Side-chain swaps in a minibinder against 8-oxo-dGTP diphosphatase

The target is 8-oxo-dGTP diphosphatase from a Magnetococcales bacterium. The site is a largely hydrophobic stretch of beta strands, bordered by helices and a loop. All binding effects described here, like the structures, are computed rather than measured.

Target sequence: MNRPVVVVAAAWIEDDAGRTLLSQRRPGDSFGMHWEFPGGKLLADETPEAALIRELQEELGITVEDPQPWSFVSHGYETFHLLMLVFHCTRFTGLPEAREVHRFGWFDLEEMTRLEFPPADLPLLSRMIKEKKGSRLGGNDGGWSPGF

Starting binder, 83 residues: MIKLKDEKNEEHYDRLVKMAVQFGIPMAKQENPDASEEEIFKYAIELYYEILKATGLFTEEIAEKYKKKLKEEAKKQLKEKKQ

In silico complex, binder last:
Amino acid sequence: MNRPVVVVAAAWIEDDAGRTLLSQRRPGDSFGMHWEFPGGKLLADETPEAALIRELQEELGITVEDPQPWSFVSHGYETFHLLMLVFHCTRFTGLPEAREVHRFGWFDLEEMTRLEFPPADLPLLSRMIKEKKGSRLGGNDGGWSPGF
Amino acid sequence: MIKLKDEKNEEHYDRLVKMAVQFGIPMAKQENPDASEEEIFKYAIELYYEILKATGLFTEEIAEKYKKKLKEEAKKQLKEKKQ
């Protein structure tokens, strides 16, 4: 089955406390009220970085700076195939506002594990868990803790 | 067509090549922290071609032309990260 490909740029936006900015889909949308990494579809001839910057301004009123390629997800839905390009962003200007999303919030990793995400976003959460666990280092994950 | 494809199109495609490899590296390392150039290239070429198709820039000529550039870029970026 040949399904159209939809390319989306999305962001893992992290503050100084290590919390992630997520947005909530509106009730009438597909996966309504689910939380997600904010972003949107690429326009014709638009680069992923340009799409990300535009969408975050439109949805949340913020401008990310120097977005860093982090991950991508390829996921098949019934009527289309999603290709999601995810950037890690730790610098941005502006204060978030719920412009084109239902809500937004800042979540630590534990809080994120209790949120509802669309299927395509779940691998991103898994990767974040692996990276935060791995960043504690020591070569043996069982021997490390936040205090060491 | 030709004026638009001279410098701007080549610069645009070169930026996409760099970006495709930039995503390919962390994606490959998620599966294998010691990911090889070939593993990175696998993700990078998939991503590059899908972006070109989605944005209307894909032709077989462009795809073949930039396949070698993707391999070269994967070598370059992997070498830079080890420094």

The binder meets the site with helices 1 and 2. Target residues are labelled as such below, and all others belong to the binder.

1. The first round makes two swaps on helix 1, L16S and M19W. L16 has no lasting contact, while M19 rests on target P48. Incorporating the pair is predicted to reduce affinity, so the starting design remains the running best. W19 still meets target P48 and S16 engages nothing, so the contacts do not explain the loss.

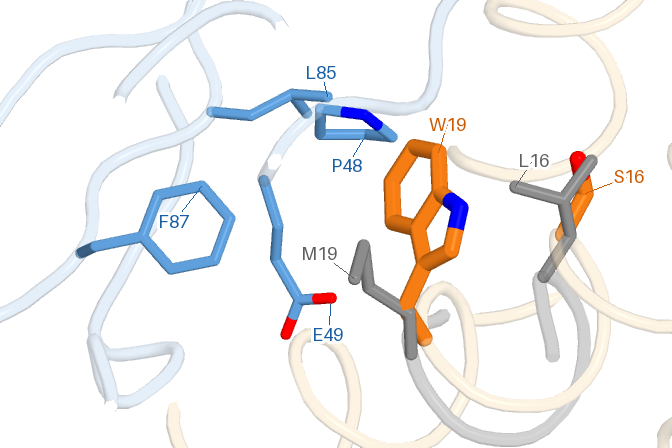
M19W and L16S near target P48, E49, L85 and F87, with old side chains gray, new ones orange and target residues blue. Each close-up shows one of several predicted models, with close polar atoms joined by dashes; some don't hold up in repeat predictions, and the text doesn't count them.

2. Next come P26S on helix 1 and T55Q on helix 2. P26 lies against target W70 and hydrogen-bonds through its backbone to target R127; T55 has no regular partner. The prediction is a large improvement, and both swaps enter the running best. S26 and Q30 now hydrogen-bond to the backbone of target W70, F23 gains contact with that residue, and L16 reaches target P48. Q55 only grazes target L42 and E46. Removing a proline may let helix 1 seat better, though the two swaps are not tested apart.

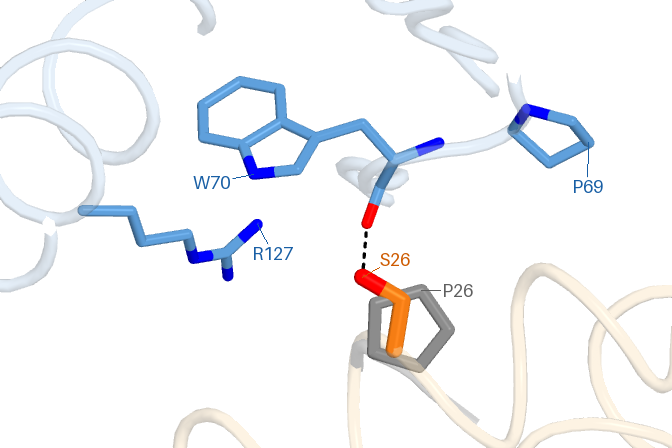
P26S beside target P69, W70 and R127.

3. This round pairs M27I with L47N. M27, on helix 1, touches target S71, F72 and R127, and L47, on helix 2, covers target F72, L83 and L85. With these introduced, predicted affinity falls sharply, and neither is kept. The variant has no reliable placement on the target. A branched residue at 27 may fit poorly, or an amide at 47 may be costly to bury.

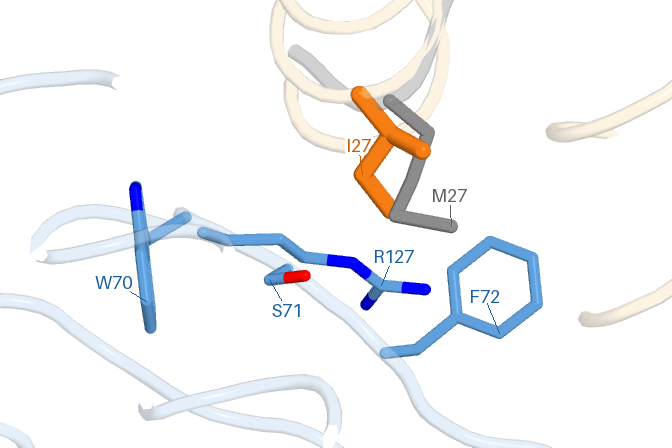
M27I laid onto the earlier design's pose, with target W70, S71, F72 and R127.

4. Q22R changes a helix 1 residue lying on target P69, and L47Y changes the leucine over target F72, L83 and L85. Incorporating them is expected to reduce affinity greatly, so the running best stands. Again the binder cannot be placed with confidence. Tyrosine could be too large for the space over the strands, but the arginine may also contribute.

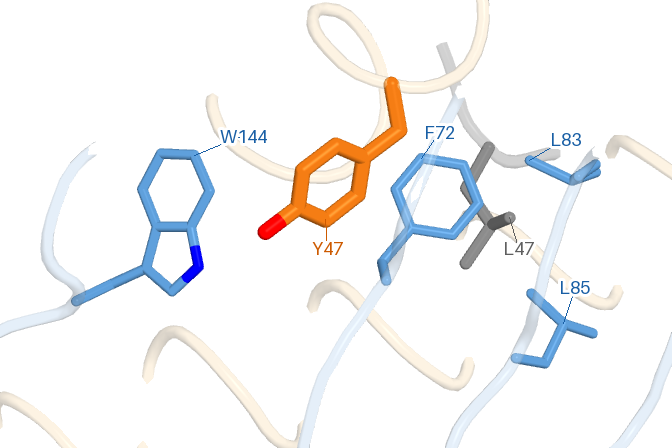
L47Y with target F72, L83, L85 and W144.

5. M27Q replaces the methionine against target S71, F72 and R127, while E50L replaces a helix 2 glutamate against target L83. The computed result improves on the running best, and both are carried forward. Q27 still lies on target F72 and adds hydrogen bonds to its backbone and to target R127. L50 spans target V5 and L83. Either could help, since an amide can satisfy exposed backbone and leucine suits aliphatic neighbours.

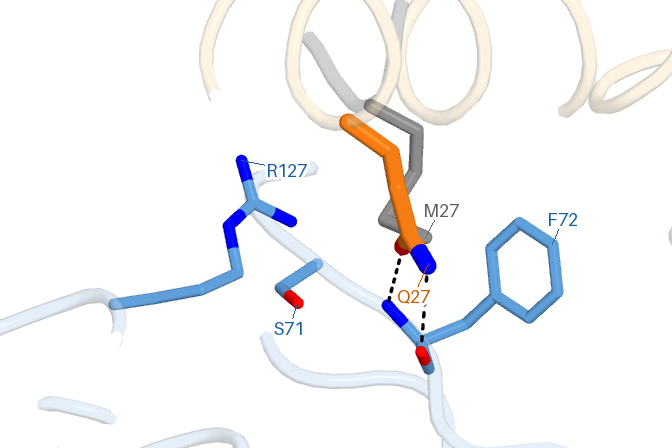
M27Q beside target S71, F72 and R127.

6. Y43V and I51V shorten two helix 2 side chains. Y43 sits on target F72, and I51 just brushes target L83 and L85. With the valines introduced, modelled affinity holds about steady, and they are not adopted. V43 still reaches target F72, V51 skims target V7, L83 and L85, and H12 and Q55 pick up target T47 and A44, respectively. The extra bulk at 43 and 51 seems dispensable.

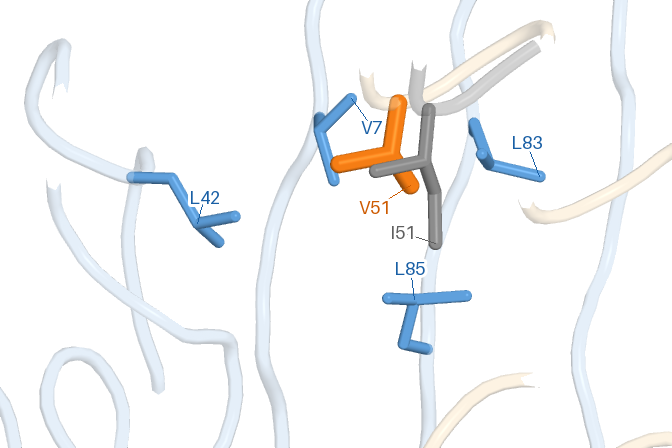
I51V among target V7, L42, L83 and L85.

7. R15E and F23K both alter helix 1. R15 lightly touches target T47, whereas F23 nestles among target P69, W70, S71, F72, L85, V86 and F87. Incorporating these swaps is predicted to cut affinity severely, and they are dropped. No trustworthy pose emerges. Burying a lysine charge in that hydrophobic pocket is a likely cause, although the charge reversal at 15 could matter too.

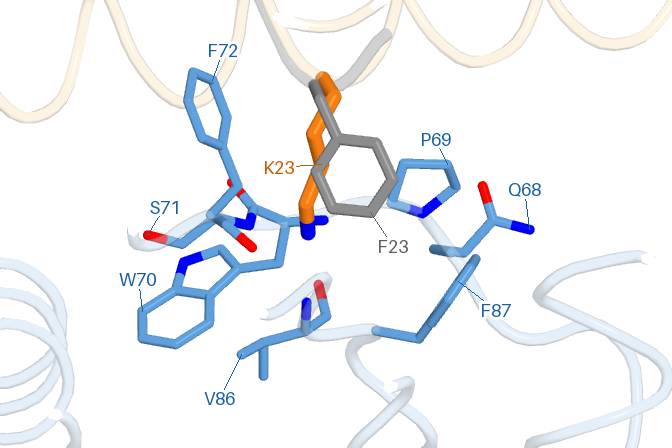
F23K laid onto the earlier design's pose, with target residues including P69, W70, F72 and F87.

8. F23N puts a small amide in place of the same pocket-filling ring, and K53E changes a helix 2 lysine that grazes target V5. The prediction is a large regression from the running best, which stays. The binder adopts a different pose, with N23 on target L122 and E53 in a salt bridge with target K133. Losing the ring plausibly frees the binder to move, and the new contacts apparently do not compensate.

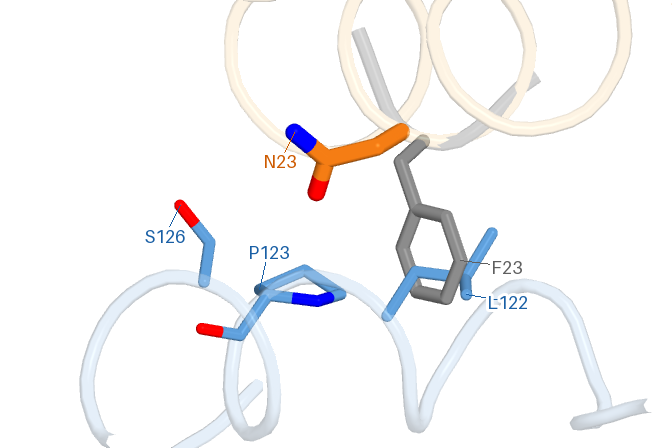
F23N with the old binder laid onto the new pose, near target L122, P123 and S126.

9. H12F and Q30F lie toward opposite ends of helix 1. H12 scarcely reaches target T47, and Q30 leans on target R127. With both rings introduced, predicted affinity rises, giving a new running best. F12 settles on target T47, while F30 extends across target R127, K130 and E131, probably using the aliphatic stems of those charged side chains. Q55 gains hydrogen bonds to the backbone of target L43 and D45, and M19 loses target F87. Broader packing at either end could explain the gain.

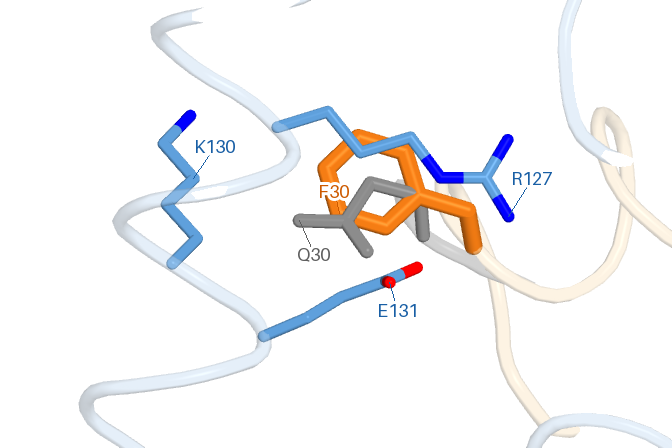
Q30F against target R127, K130 and E131.

10. M19L changes the methionine on target P48, and F23I changes the ring in the pocket. Incorporating them is expected to leave affinity about the same, so the running best is retained. I23 keeps target P69, S71, F72 and L85, while L19 covers target P48, P69 and F87. A54 gains target V7, but R15 loses a salt bridge to target E49 and L47 leaves target L85. A smaller hydrophobe at 23 appears tolerable, perhaps because L19 takes over part of the pocket.

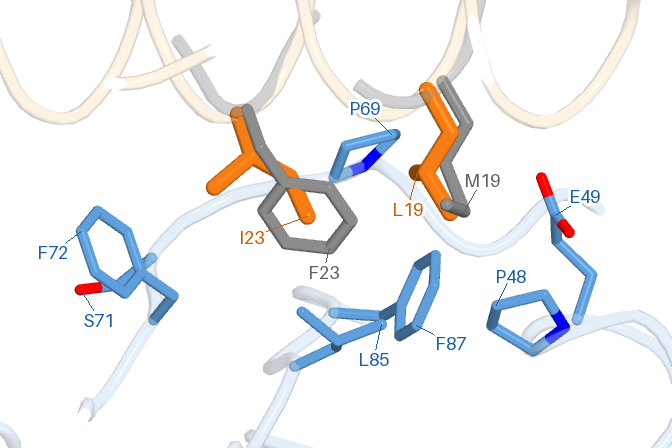
F23I and M19L with target residues including P48, P69, F72, L85 and F87.

11. The swaps here are R15K and S26D. R15 forms the salt bridge with target E49, and S26 hydrogen-bonds to target R127 and the target W70 backbone. The computed outcome is a steep regression, and both are discarded. K15 lies on target T47 with no salt bridge, and D26 makes only glancing contacts; target L85 meets M19 and loses L47. A charged aspartate cannot donate a hydrogen bond as serine does, which may matter alongside the lost ion pair.

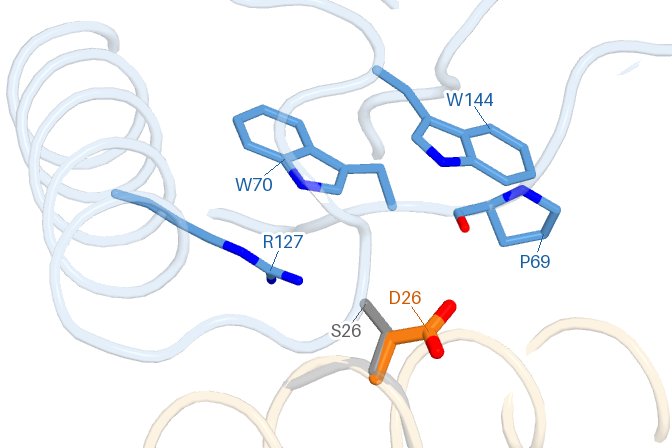
S26D near target P69, W70, R127 and W144.

12. P33I alters a loop residue with no stable target contact, and L50E restores glutamate where leucine touches target V5 and L83. With these introduced, modelled affinity is essentially level, and the running best is unchanged. I33 stays out of contact, E50 only brushes target L83, and I51 loses its hold there. Leucine at 50 thus looks optional, hinting that Q27 matters more in round 5.

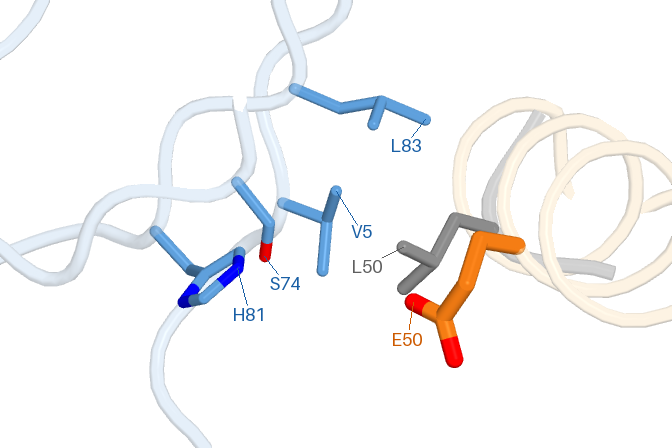
L50E with target V5, S74, H81 and L83.

13. M19F enlarges the residue on target P48, while F30Q removes the ring across target R127, K130 and E131. Incorporating both is predicted to weaken binding greatly, and neither is kept. F19 meets target E49 and F87, and Q30 turns to target W70, bonding to its backbone. F23 loses target F72, and S26 its bond to target R127. A ring at 19 may crowd F23, consistent with the tryptophan in round 1, but losing F30 could be just as important.

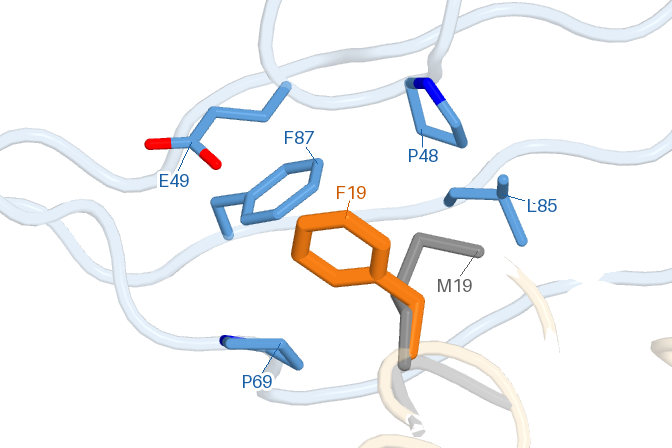
M19F among target P48, E49, P69, L85 and F87.

14. F23N returns, now with A54P. F23 fills the pocket, and A54, on helix 2, touches target V5. The prediction falls far below the running best, so the pair is set aside. N23 hydrogen-bonds to the backbone of target S71 and touches target F72, but leaves the rest of the pocket. P54 keeps target V5, while Q55 loses its bond to target L43. A hydrogen bond probably cannot replace the buried ring, and proline may also distort the helix.

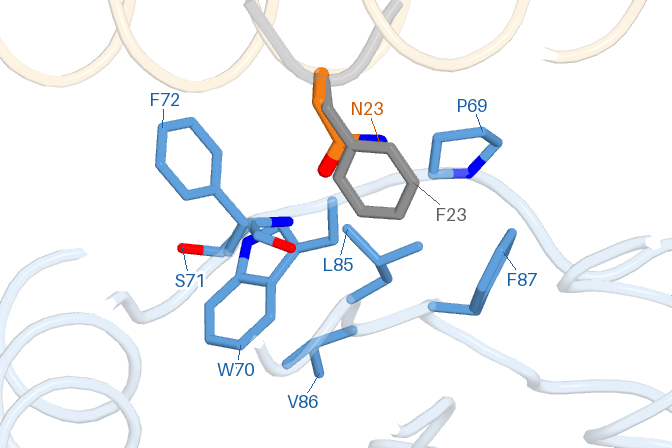
F23N with target P69, W70, S71, F72, L85, V86 and F87.

15. F12H restores histidine where phenylalanine rests on target T47, and K29L changes a helix 1 residue with no settled contact. With these introduced, predicted affinity hardly moves, and the running best stands. H12 grazes target T47 and L29 finds no partner. L16 loses target P48, and Q55 trades its bonds to the backbone of target L43 and D45 for target E46. This edge seems adaptable, which points tentatively to F30 as the larger contributor in round 9.

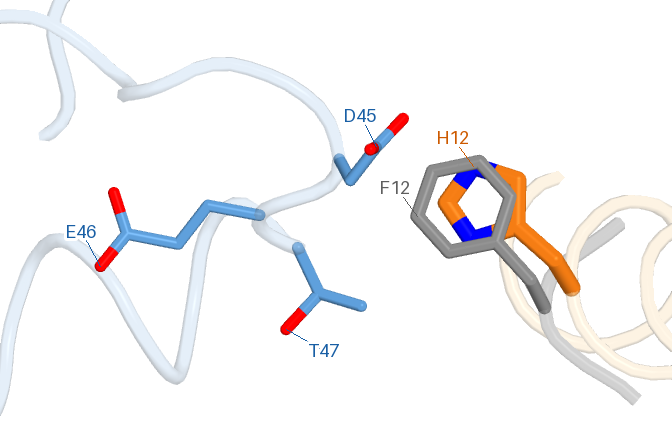
F12H beside target D45, E46 and T47.

16. K29R changes that same unengaged lysine, and L47A trims the leucine now on target F72 and L85. Incorporating them is not expected to alter affinity appreciably, and they are not carried forward. R29 makes no lasting contact, A47 retains target F72, and I51 loses target L83. Since alanine is tolerated, rounds 3 and 4 more likely reflect polarity or excess size at 47, or their partner swaps, than a need for leucine.

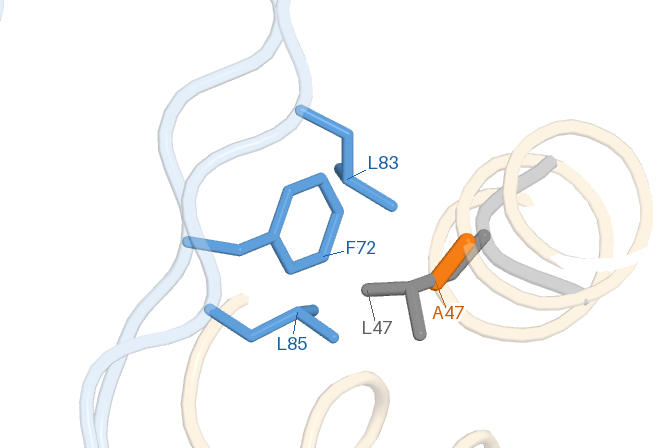
L47A over target F72, L83 and L85.

The best design overall is the one from round 9, carrying H12F, P26S, M27Q, Q30F, E50L and T55Q. It is predicted to bind far better than the start, and its interface is modelled with confidence.

Final sequence: MIKLKDEKNEEFYDRLVKMAVQFGISQAKFENPDASEEEIFKYAIELYYLILKAQGLFTEEIAEKYKKKLKEEAKKQLKEKKQ

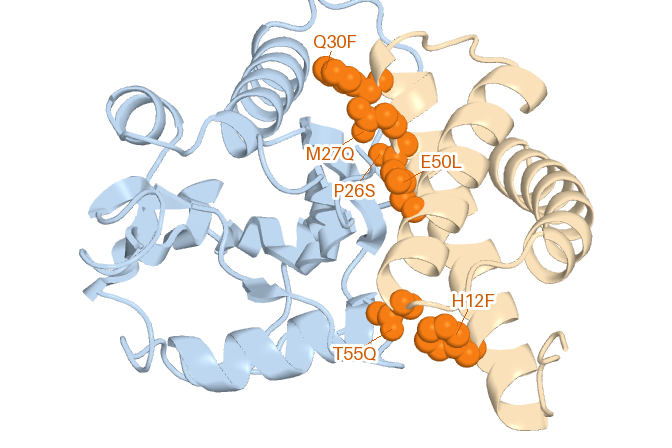
The final complex, with the target pale blue, the binder pale orange and side chains that differ from the start as orange spheres.

Because the swaps come in pairs, the preferences of single positions are inferences. The predictions favor a hydrophobic anchor at binder position 23, in the pocket lined by target P69, F72, L85 and F87. Phenylalanine serves, as does isoleucine alongside L19. Next to it they favor neutral hydrogen-bonding side chains, S26 and Q27, against the backbone of target W70 and F72. Further out, they favor an aromatic ring at 30 across target R127, K130 and E131, and arginine at 15 opposite target E49.

Helix 2 covers the hydrophobic strands more forgivingly, accepting smaller nonpolar residues at 43, 47 and 51 and either leucine or glutamate at 50. Elsewhere, positions 12, 29 and 33 appear permissive. The designs predicted to bind worse suggest avoiding polar or charged residues at 23, proline or aspartate at 26, aromatic bulk at 19 and, less certainly, asparagine or tyrosine at 47.